The target is a VOC family protein from Actinomycetota, possibly a single domain of it: MTVVVSGLHHVSIRVQDPDRARDFYEKTLGLPFIEIPVDRAYVAGWKGHPPEGKLLATQIGSTFLILAPPLEGTPDDDRFSERRIGVDHLAFGVDDPAVLEEVVSALEAASVPTAGIEIDPVLGKSYVAFRDPDNVQWEFYLAT

The starting design is an antibody Fv: VH: EVQLVESGGGLVQPGGSLRLSCAASGFNFSSSSMTWVRQAPGKGLEWVSVIFNDKNTYYADSVKGRFTISRHNSKNTLFLQMNSLRAEDTAVYYCARDDFFLQESVWGQGTTVTVSS VL: DIQMTQSPSSLSASVGDRVTITCRASQSVAPFLNWYQQKPGKAPKLLIFAASTLQTGAPSRFSGSGSGTDFTLTISSLQPEDFATYYCQQYRSLKALTFGQGTKLEIK

The two are predicted to dock like this:
């Protein structure tokens, strides 16, 4: 059997502080977010205890990126680590190489560590790597 | 098949009232956000009101205080109570499913409201 | 509320023409912008969402572009079935989903 999908519909990222995360993605990266109205009673039946705080989302083509507040009981100092088995990184695809220069400038202006534009040695494509405030590993990756 | 069917339109005098209904089928109504949009004869689309799945409601300034959006989730029905009707409320009224996470648009066929003396 | 202004309000064109319709928002709304096509007596149909993403089943001659406050719908080679009224709509504010006033595209 072959499953046919129309793409990746969404990615949801747990963040310690949705307002801090929104400031990074929106103000530094230029990705604006909308607060999503949700019925807290409905969410309470989903995968354990409901999150306290804001649920934020943006739209990247036909894919949604969601920032969710921490689940009840999450340690205050917990952060993403690629050393745990699971997700290593996420990447935004870009078609225009000038976007990579703009991202580097924005990251540097915000004092966000970056090595600048790098080359993927396997595919020969340019990319910019960085971390969000919860240490989630991201790239902007030239898709063309 | 996702369907939305409006009803309840008609002729009414200024100052009168009407209640529009929108019967929904083919999707999870109780988890969806629903809107009313109207179109006056020969004019463009005008957003009227939204109700979210947490039952919070919002209205365009032109109808605020006169119109009330509501839903009956167990009967898959959306309503628009229209009071203190004015000639400028004359329009075709559409209901639509308007959920942020949907990447498609579902509209009813519309129901006509005429406000004239 | 975010106001949406379309230009032009009407346009005459011939089959095969390249057509451009613009939409300006009173404040930044990118990428949260839809384009709808409406034929007489019919409900509107979603054509483009997220400013530039073509709806499944929509013809590839339609494209959307724009950023911040300024958006463009382009039809690369006009077909007879494209004569309709086109509306932009912002959804940056889920609490007030305002439309542009519309652009009527007519056969020349």
């Amino acid at each position: 059997m072959t499953v046919v999908v129309s793409g990746l519909h969404h990615v949801s990222i747990r963040v310690q502080d949705p307002d801090r995360a929104r400031d990074f993605y929106e103000k530094t990266l230029g990705l604006p977010f909308i607060e999503i109205p949700v019925d807290r009673a409905y969410v309470a039946g989903w995968k354990g205890h409901p999150p306290e705080g804001k649920l934020l989302a943006t739209q990247i083509g036909s894919t949604f990126l969601i920032l969710a507040p921490p689940l009840e009981g999450t340690p205050d100092d917990d952060r993403f680590s690629e050393r745990r088995i699971g997700v290593d990184h996420l990447a935004f695809g870009v078609d225009d190489p000038a976007v990579l220069e703009e991202v580097v400038s924005a990251l540097e202006a915000a004092s966000v560590p970056t090595a600048g534009i790098e080359i993927d040695p396997v595919l020969g494509k340019s990319y910019v790597a960085f971390r969000d405030p919860d240490n989630v590993q991201w790239e902007f990756y030239l898709a063309t | 098949e996702v369907q939305l069917v409006e009803s309840g339109g008609g002729l009414v005098q200024p100052g009168g009232s009407l209640r529009l209904s929108c019967a929904a089928s083919g999707f999870n109504f109780s988890s969806s956000s629903m809107t009313w949009v109207r179109q006056a004869p020969g004019k463009g689309l005008e957003w009227v009101s939204v109700i979210f799945n947490d039952k919070n409601t919002y209205y365009a300034d032109s109808v605020k205080g006169r119109f009330t959006i509501s839903r009956h989730n167990s009967k898959n029905t959306l309503f628009l109570q229209m009071n203190s009707l004015r000639a400028e409320d004359t329009a075709v009224y559409y209901c639509a499913r308007d959920d942020f996470f949907l990447q498609e648009s579902v509209w009813g066929q519309g129901t006509t409201v005429t406000v004239s003396s | 509320d975010i106001q949406m202004t379309q230009s032009p309000s009407s346009l005459s064109a011939s089959v095969g023409d390249r057509v451009t319709i613009t939409c300006r928002a009173s404040q930044s709304v990118a990428p949260f912008l839809n384009w709808y096509q409406q034929k007489p007596g019919k409900a509107p149909k979603l054509l483009i969402f997220a400013a530039s993403t073509l709806q499944t089943g929509a013809p590839s001659r339609f494209s959307g572009s724009g950023s911040g406050t300024d958006f463009t719908l382009t039809i690369s080679s006009l077909q007879p079935e494209d004569f309709a009224t086109y509306y932009c709509q912002q959804y940056r504010s889920l609490k007030a989903l305002t439309f542009g006033q519309g652009t009527k595209l007519e056969i020349k």

The site lies mainly on strands of the target that carry Ile34, Ile36, Pro37, Ala57, Gln59, Phe64 and Ile66. Loop residues such as His9, Pro32, Asp39 and Ser62 border it, along with Glu26 on a helix. Binder residues are always marked VH or VL, unmarked residues belong to the target, and numbering is sequential along each chain. Nothing here has been assayed, and all structures and effects on binding are a model's predictions. Each step is compared with the working design, the best found so far, which is initially the starting Fv.

The first step puts aspartate in place of VL Leu94, in CDR-L3. Computationally, this binder compares very unfavorably with the working design. The leucine rests against Ile34, whereas the variant has no reliable placement on the target. A carboxylate is a poor partner for a hydrocarbon side chain, and the cost of shedding its water may contribute.

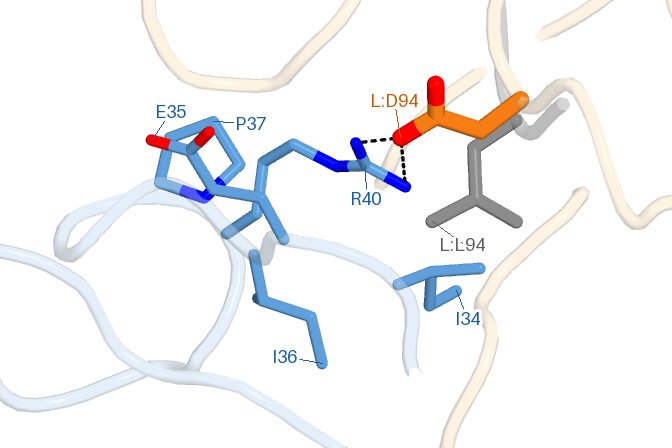
Aspartate in place of VL Leu94 near Ile34, Ile36 and Pro37, with the old side chain gray, the new one orange and target residues blue. In every panel, a dashed line is a polar contact in that particular model; a bond that most other predictions lack is treated as absent in the text.

Asparagine in place of VH Phe101, in CDR-H3, likely makes a far looser binder. The phenylalanine lies against Ile36, Ala57, Phe64 and Ile66 while its backbone hydrogen-bonds to His9. With asparagine, the model cannot settle on a complex. A small polar amide presumably leaves this nonpolar patch poorly covered.

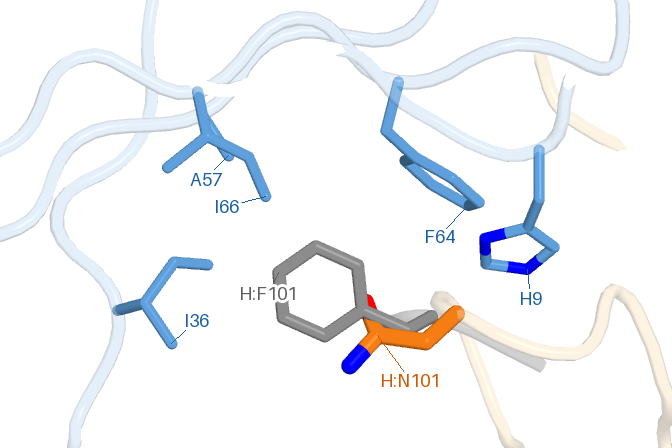
Asparagine in place of VH Phe101, overlaid on the earlier pose, with His9, Ile36, Ala57, Phe64 and Ile66.

If glutamine is introduced in place of VL Tyr91, together with threonine in place of VL Arg92, the predicted verdict is severe impairment. In the working design, the tyrosine hydrogen-bonds to Gln59, and the arginine forms a salt bridge with Glu26 and a hydrogen bond to the backbone of Phe33. The variant's pose is uncertain. A ring and a positive charge disappear together, so their separate costs are unknown.

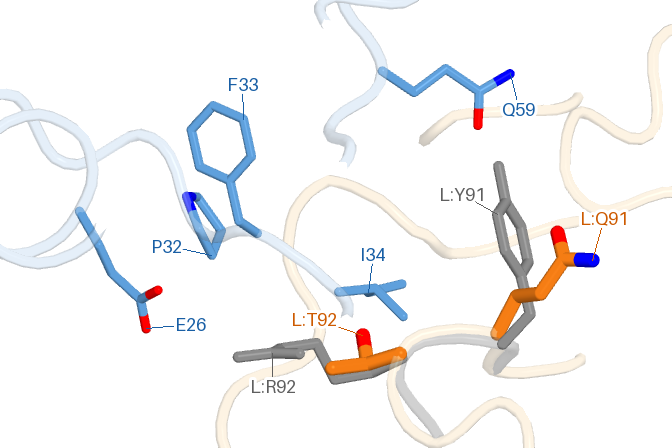
Glutamine and threonine in place of VL Tyr91 and Arg92, overlaid on the earlier pose, with Glu26, Phe33 and Gln59.

With asparagine in place of VL Pro31, in CDR-L1, binding would probably be badly compromised. The proline sits against the target's Pro32, and no dependable pose emerges once it is replaced. Since the partner offers a hydrocarbon ring, the loss of nonpolar surface is a plausible cause.

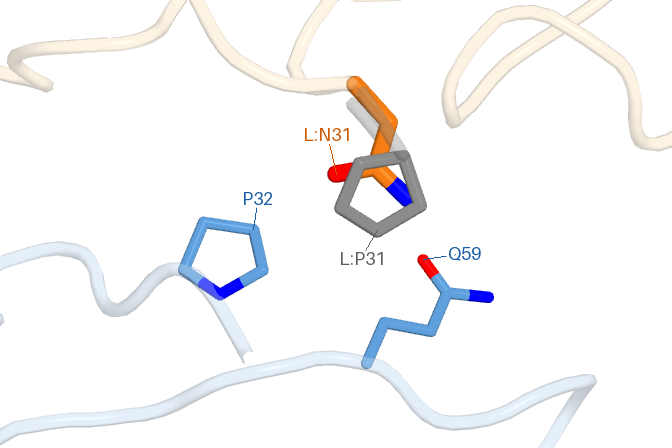
Asparagine in place of VL Pro31, beside the target's Pro32 and Gln59.

When isoleucine is modeled in place of VH Phe52, in CDR-H2, the complex is destabilized. Both side chains meet Pro37, but in the variant VH Asp54 leaves Asp39 and VH Phe101 leaves Ala57. A flat aromatic face often pairs well with proline, and the branched replacement may seat the heavy chain less snugly.

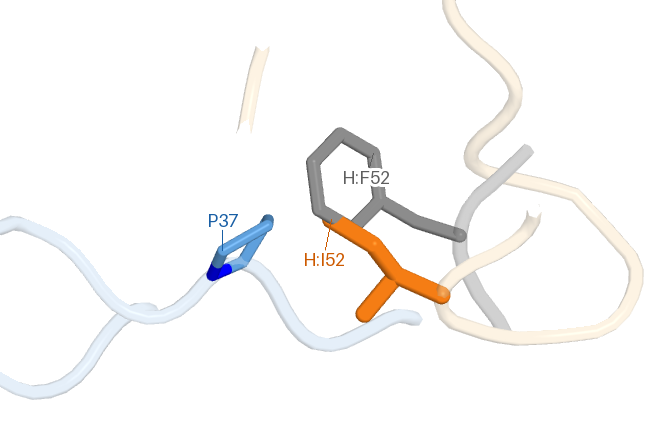
Isoleucine in place of VH Phe52, beside Pro37.

Computationally, the binder with lysine in place of VH Phe100 and tryptophan in place of VL Phe32 fares far worse than the working design. The VH ring covers Ile34, Ile36, Ala57 and Phe64, and the VL ring touches Pro32, Ile34 and Thr58. The variant cannot be placed with confidence. Lysine brings charge to a nonpolar surface and tryptophan demands more room, and either could be responsible.

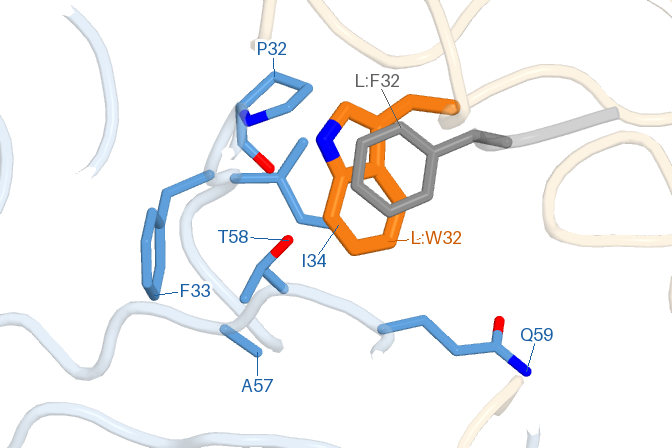
Tryptophan in place of VL Phe32, among the target's Pro32, Phe33, Ile34, Thr58 and Gln59.

Methionine in place of VL Leu94 likely loosens binding greatly. The leucine's contact with Ile34 again gives way to an ill-defined complex. Methionine is nonpolar, so charge cannot explain both substitutions at this position. Leucine's compact, branched shape may be what fits.

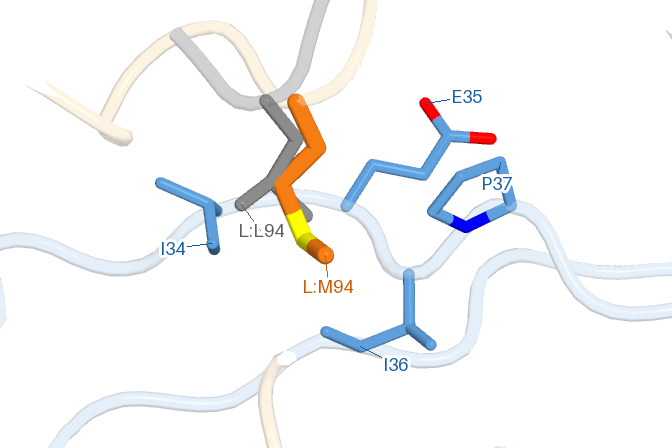
Methionine in place of VL Leu94, near Ile34, Glu35, Ile36 and Pro37.

If phenylalanine is introduced in place of VL Pro31, the predicted verdict is improvement, and this variant becomes the working design. The new ring keeps the contact with Pro32 and extends to Gln59. Elsewhere, VL Ala30 meets Pro32, VH Asn56 meets Pro37, and VH Asn53 takes over from VH Asp54 beside Asp39, while VL Phe32 leaves Thr58. Read alongside the asparagine result, this suggests that the position rewards nonpolar area and does not depend on proline's rigidity.

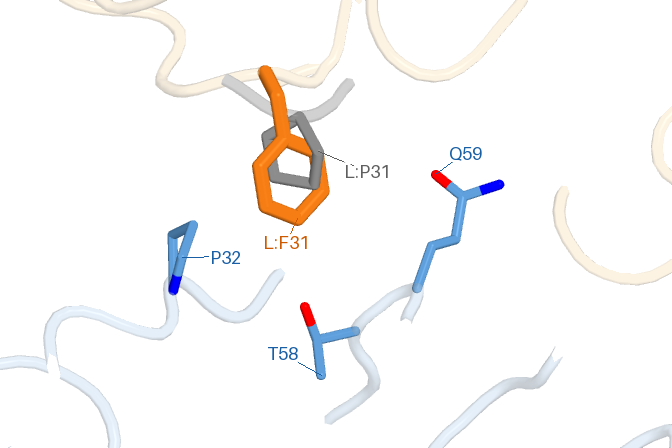
Phenylalanine in place of VL Pro31, with the target's Pro32, Thr58 and Gln59.

With leucine in place of VH Phe100 and threonine in place of VL Ala30, binding would probably suffer heavily. The phenylalanine now spans Ile34, Ile36, Ala57, Gln59 and Phe64, and the alanine touches Pro32. No trustworthy pose is found for the variant. Leucine may cover too little, or threonine may crowd Pro32, and the paired change cannot tell these apart.

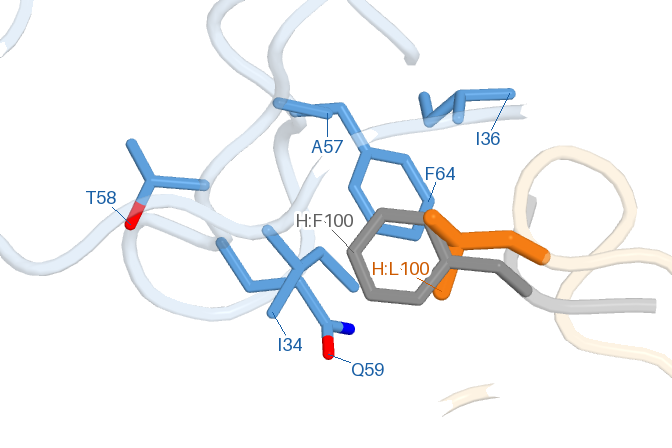
Leucine in place of VH Phe100, among Ile34, Ile36, Ala57, Gln59 and Phe64.

When tyrosine is modeled in place of VH Asn53, the stability of the complex is essentially unaffected, and the working design stands. Asparagine lies against Asp39, whereas tyrosine only grazes Ile36, Pro37 and Val38, and VH Asn56 loses its contact with Pro37. These contacts at the edge of the site appear to matter little.

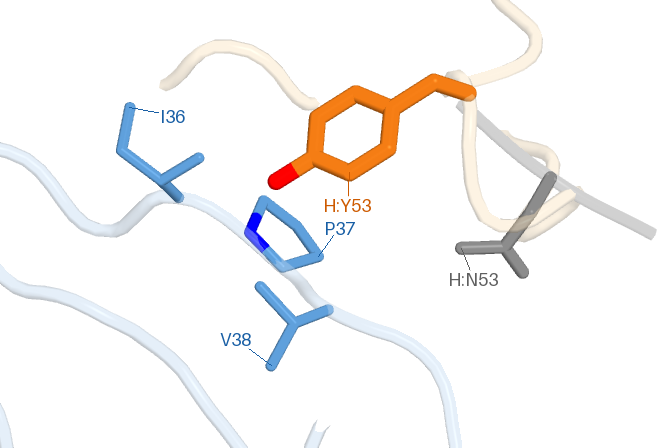
Tyrosine in place of VH Asn53, with the old binder overlaid on the new pose, near Ile36, Pro37 and Val38.

Computationally, tyrosine in place of VH Phe101, combined with isoleucine in place of VL Ala50, binds much less favorably than the working design. The phenylalanine occupies its patch of Ile36, Ala57, Phe64 and Ile66, while the alanine only brushes Gln59. The variant's position on the target is unresolved. A hydroxyl could be hard to bury in that patch, but the bulkier isoleucine could equally be at fault.

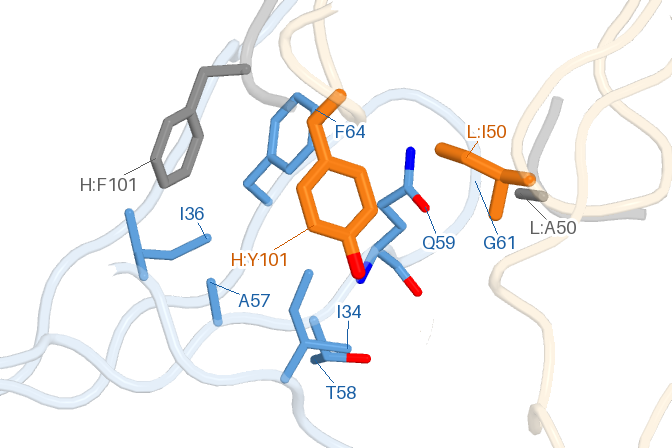
Tyrosine in place of VH Phe101 and isoleucine in place of VL Ala50, overlaid on the earlier pose, with Ile36, Ala57, Gln59 and Phe64.

Isoleucine in place of VL Phe32 likely gives a much looser binder. The ring lies along the target's Pro32, Phe33 and Ile34, and without it the model finds no convincing arrangement. Isoleucine is also hydrophobic, so the difference probably lies in the breadth and flatness of the ring.

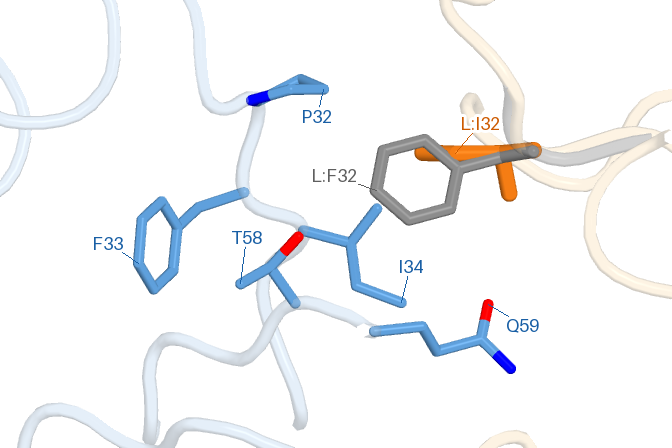
Isoleucine in place of VL Phe32, overlaid on the earlier pose, with the target's Pro32, Phe33 and Ile34.

If isoleucine is introduced in place of VH Thr57, along with phenylalanine in place of VL Tyr91, the computed verdict is improvement, and both pass into the working design. Neither residue at VH 57 touches the target consistently. At VL 91, the hydrogen bond to Gln59 is exchanged for nonpolar contact with Ile34. VH Phe100 also leaves Gln59, and VH Gln103 loses its hydrogen bond and packing with Ser62. The tyrosine's hydrogen bond thus seems dispensable, although neither substitution can be credited alone.

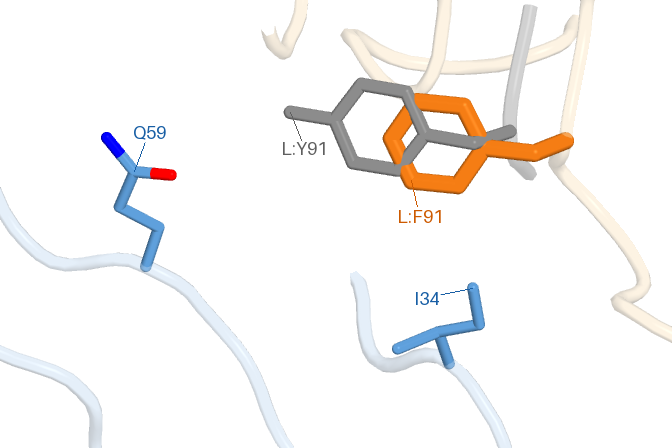
Phenylalanine in place of VL Tyr91, with Ile34 and Gln59.

With tyrosine in place of VL Phe32, binding would probably be compromised. Tyrosine keeps the contacts with Pro32 and Ile34, drops Phe33, and adds hydrogen bonds to the target backbone at Pro32 and Gln59. VH Phe101 gains contact with His9, but VH Phe100 loses Ala57 and Thr58. The new bonds apparently fail to repay the dehydration of a hydroxyl and the disturbed packing nearby.

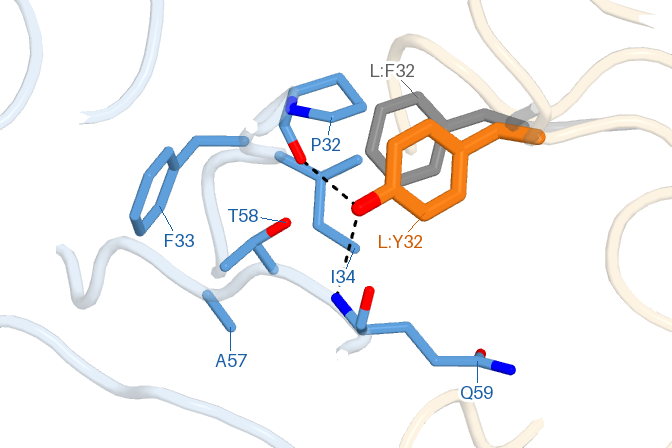
Tyrosine in place of VL Phe32, among the target's Pro32, Phe33, Ile34, Ala57, Thr58 and Gln59.

When arginine is modeled in place of VH Gln103, in CDR-H3, the complex is stabilized, and the working design takes up the substitution. Glutamine at this stage hydrogen-bonds to Gln59 and leans on Phe64. Arginine does both and also bonds to the backbone of Ser62, while the framework residue VL Phe49 comes against Gln59. No salt bridge appears, so the benefit probably comes from arginine's reach and its several hydrogen-bond donors.

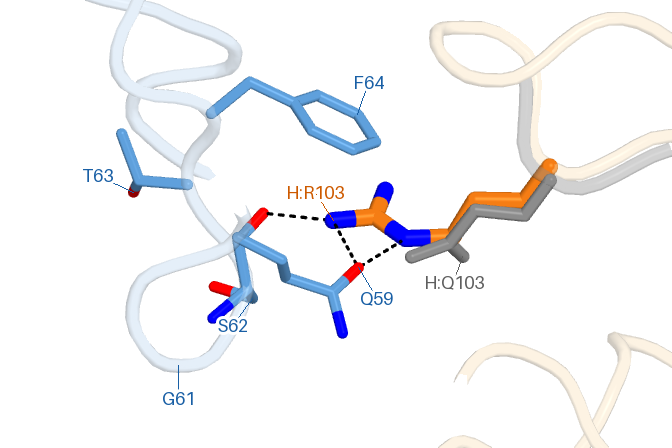
Arginine in place of VH Gln103, with Gln59, Ser62 and Phe64.

Computationally, the binder carrying methionine in place of VH Phe100 and isoleucine in place of VH Phe101 compares very poorly with the working design. Methionine gives up Ile34, Ile36, Ala57 and Thr58 and scarcely reaches Phe64. Isoleucine retains only Ile36, with the backbone hydrogen bond to His9 gone, and VL Leu94 parts from Ile34. Both replacements are nonpolar, which suggests that the pair needs aromatic size and shape as well.

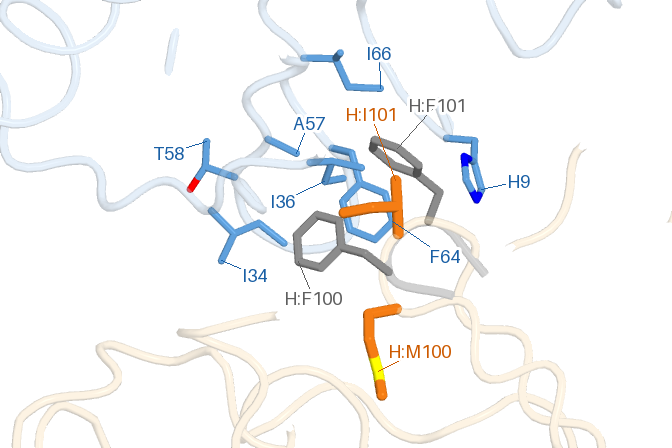
Methionine and isoleucine in place of VH Phe100 and Phe101, with His9, Ile34, Ile36, Ala57, Phe64 and Ile66.

Tyrosine in place of VH Asn56 likely makes the binder neither tighter nor looser, and it is not carried forward. It preserves asparagine's contact with Pro37 and adds one with Glu52. As at VH 53, a larger side chain on the rim seems to earn little.

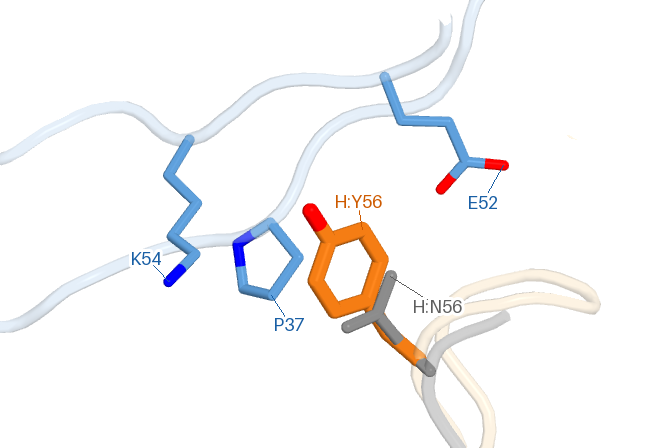
Tyrosine in place of VH Asn56, near Pro37, Glu52 and Lys54.

The best design overall carries VH Ile57, VH Arg103, VL Phe31 and VL Phe91. It is predicted to bind far better than the starting Fv, and its interface is modeled with confidence. Its sequence is: VH: EVQLVESGGGLVQPGGSLRLSCAASGFNFSSSSMTWVRQAPGKGLEWVSVIFNDKNIYYADSVKGRFTISRHNSKNTLFLQMNSLRAEDTAVYYCARDDFFLRESVWGQGTTVTVSS VL: DIQMTQSPSSLSASVGDRVTITCRASQSVAFFLNWYQQKPGKAPKLLIFAASTLQTGAPSRFSGSGSGTDFTLTISSLQPEDFATYYCQQFRSLKALTFGQGTKLEIK

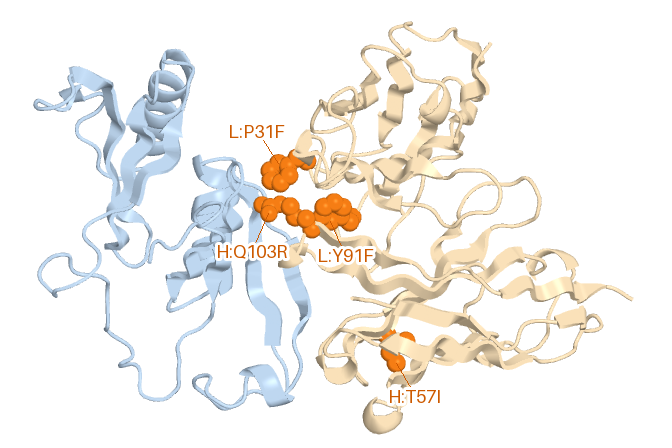
The final complex, with the target pale blue, the binder pale orange and the side chains that differ from the start as orange spheres.

The predictions favor a binder that covers the target's nonpolar strands with well-fitted rings. VH Phe100 and Phe101 form the center, over Ile34, Ile36, Ala57, Phe64 and Ile66. VL Phe31 and Phe32 cover the region around Pro32, VH Phe52 meets Pro37, and the branched VL Leu94 lies against Ile34 and Ile36. Phenylalanine is also compatible with VL 91, though its contribution, like that of VH Ile57, is never isolated.

Around this core, the modeled interface uses long hydrogen-bond donors. VH Arg103 reaches Gln59 and the Ser62 backbone, and VL Arg92 pairs with Glu26 and the Phe33 backbone despite the nearby positive charge of Arg22. VH 53 and 56 accept tyrosine without predicted gain. The changes to avoid are polar or charged groups on the nonpolar patch, aliphatic replacements for the central rings or VH Phe52, methionine at VL 94, and hydrogen bonds gained at the expense of packing.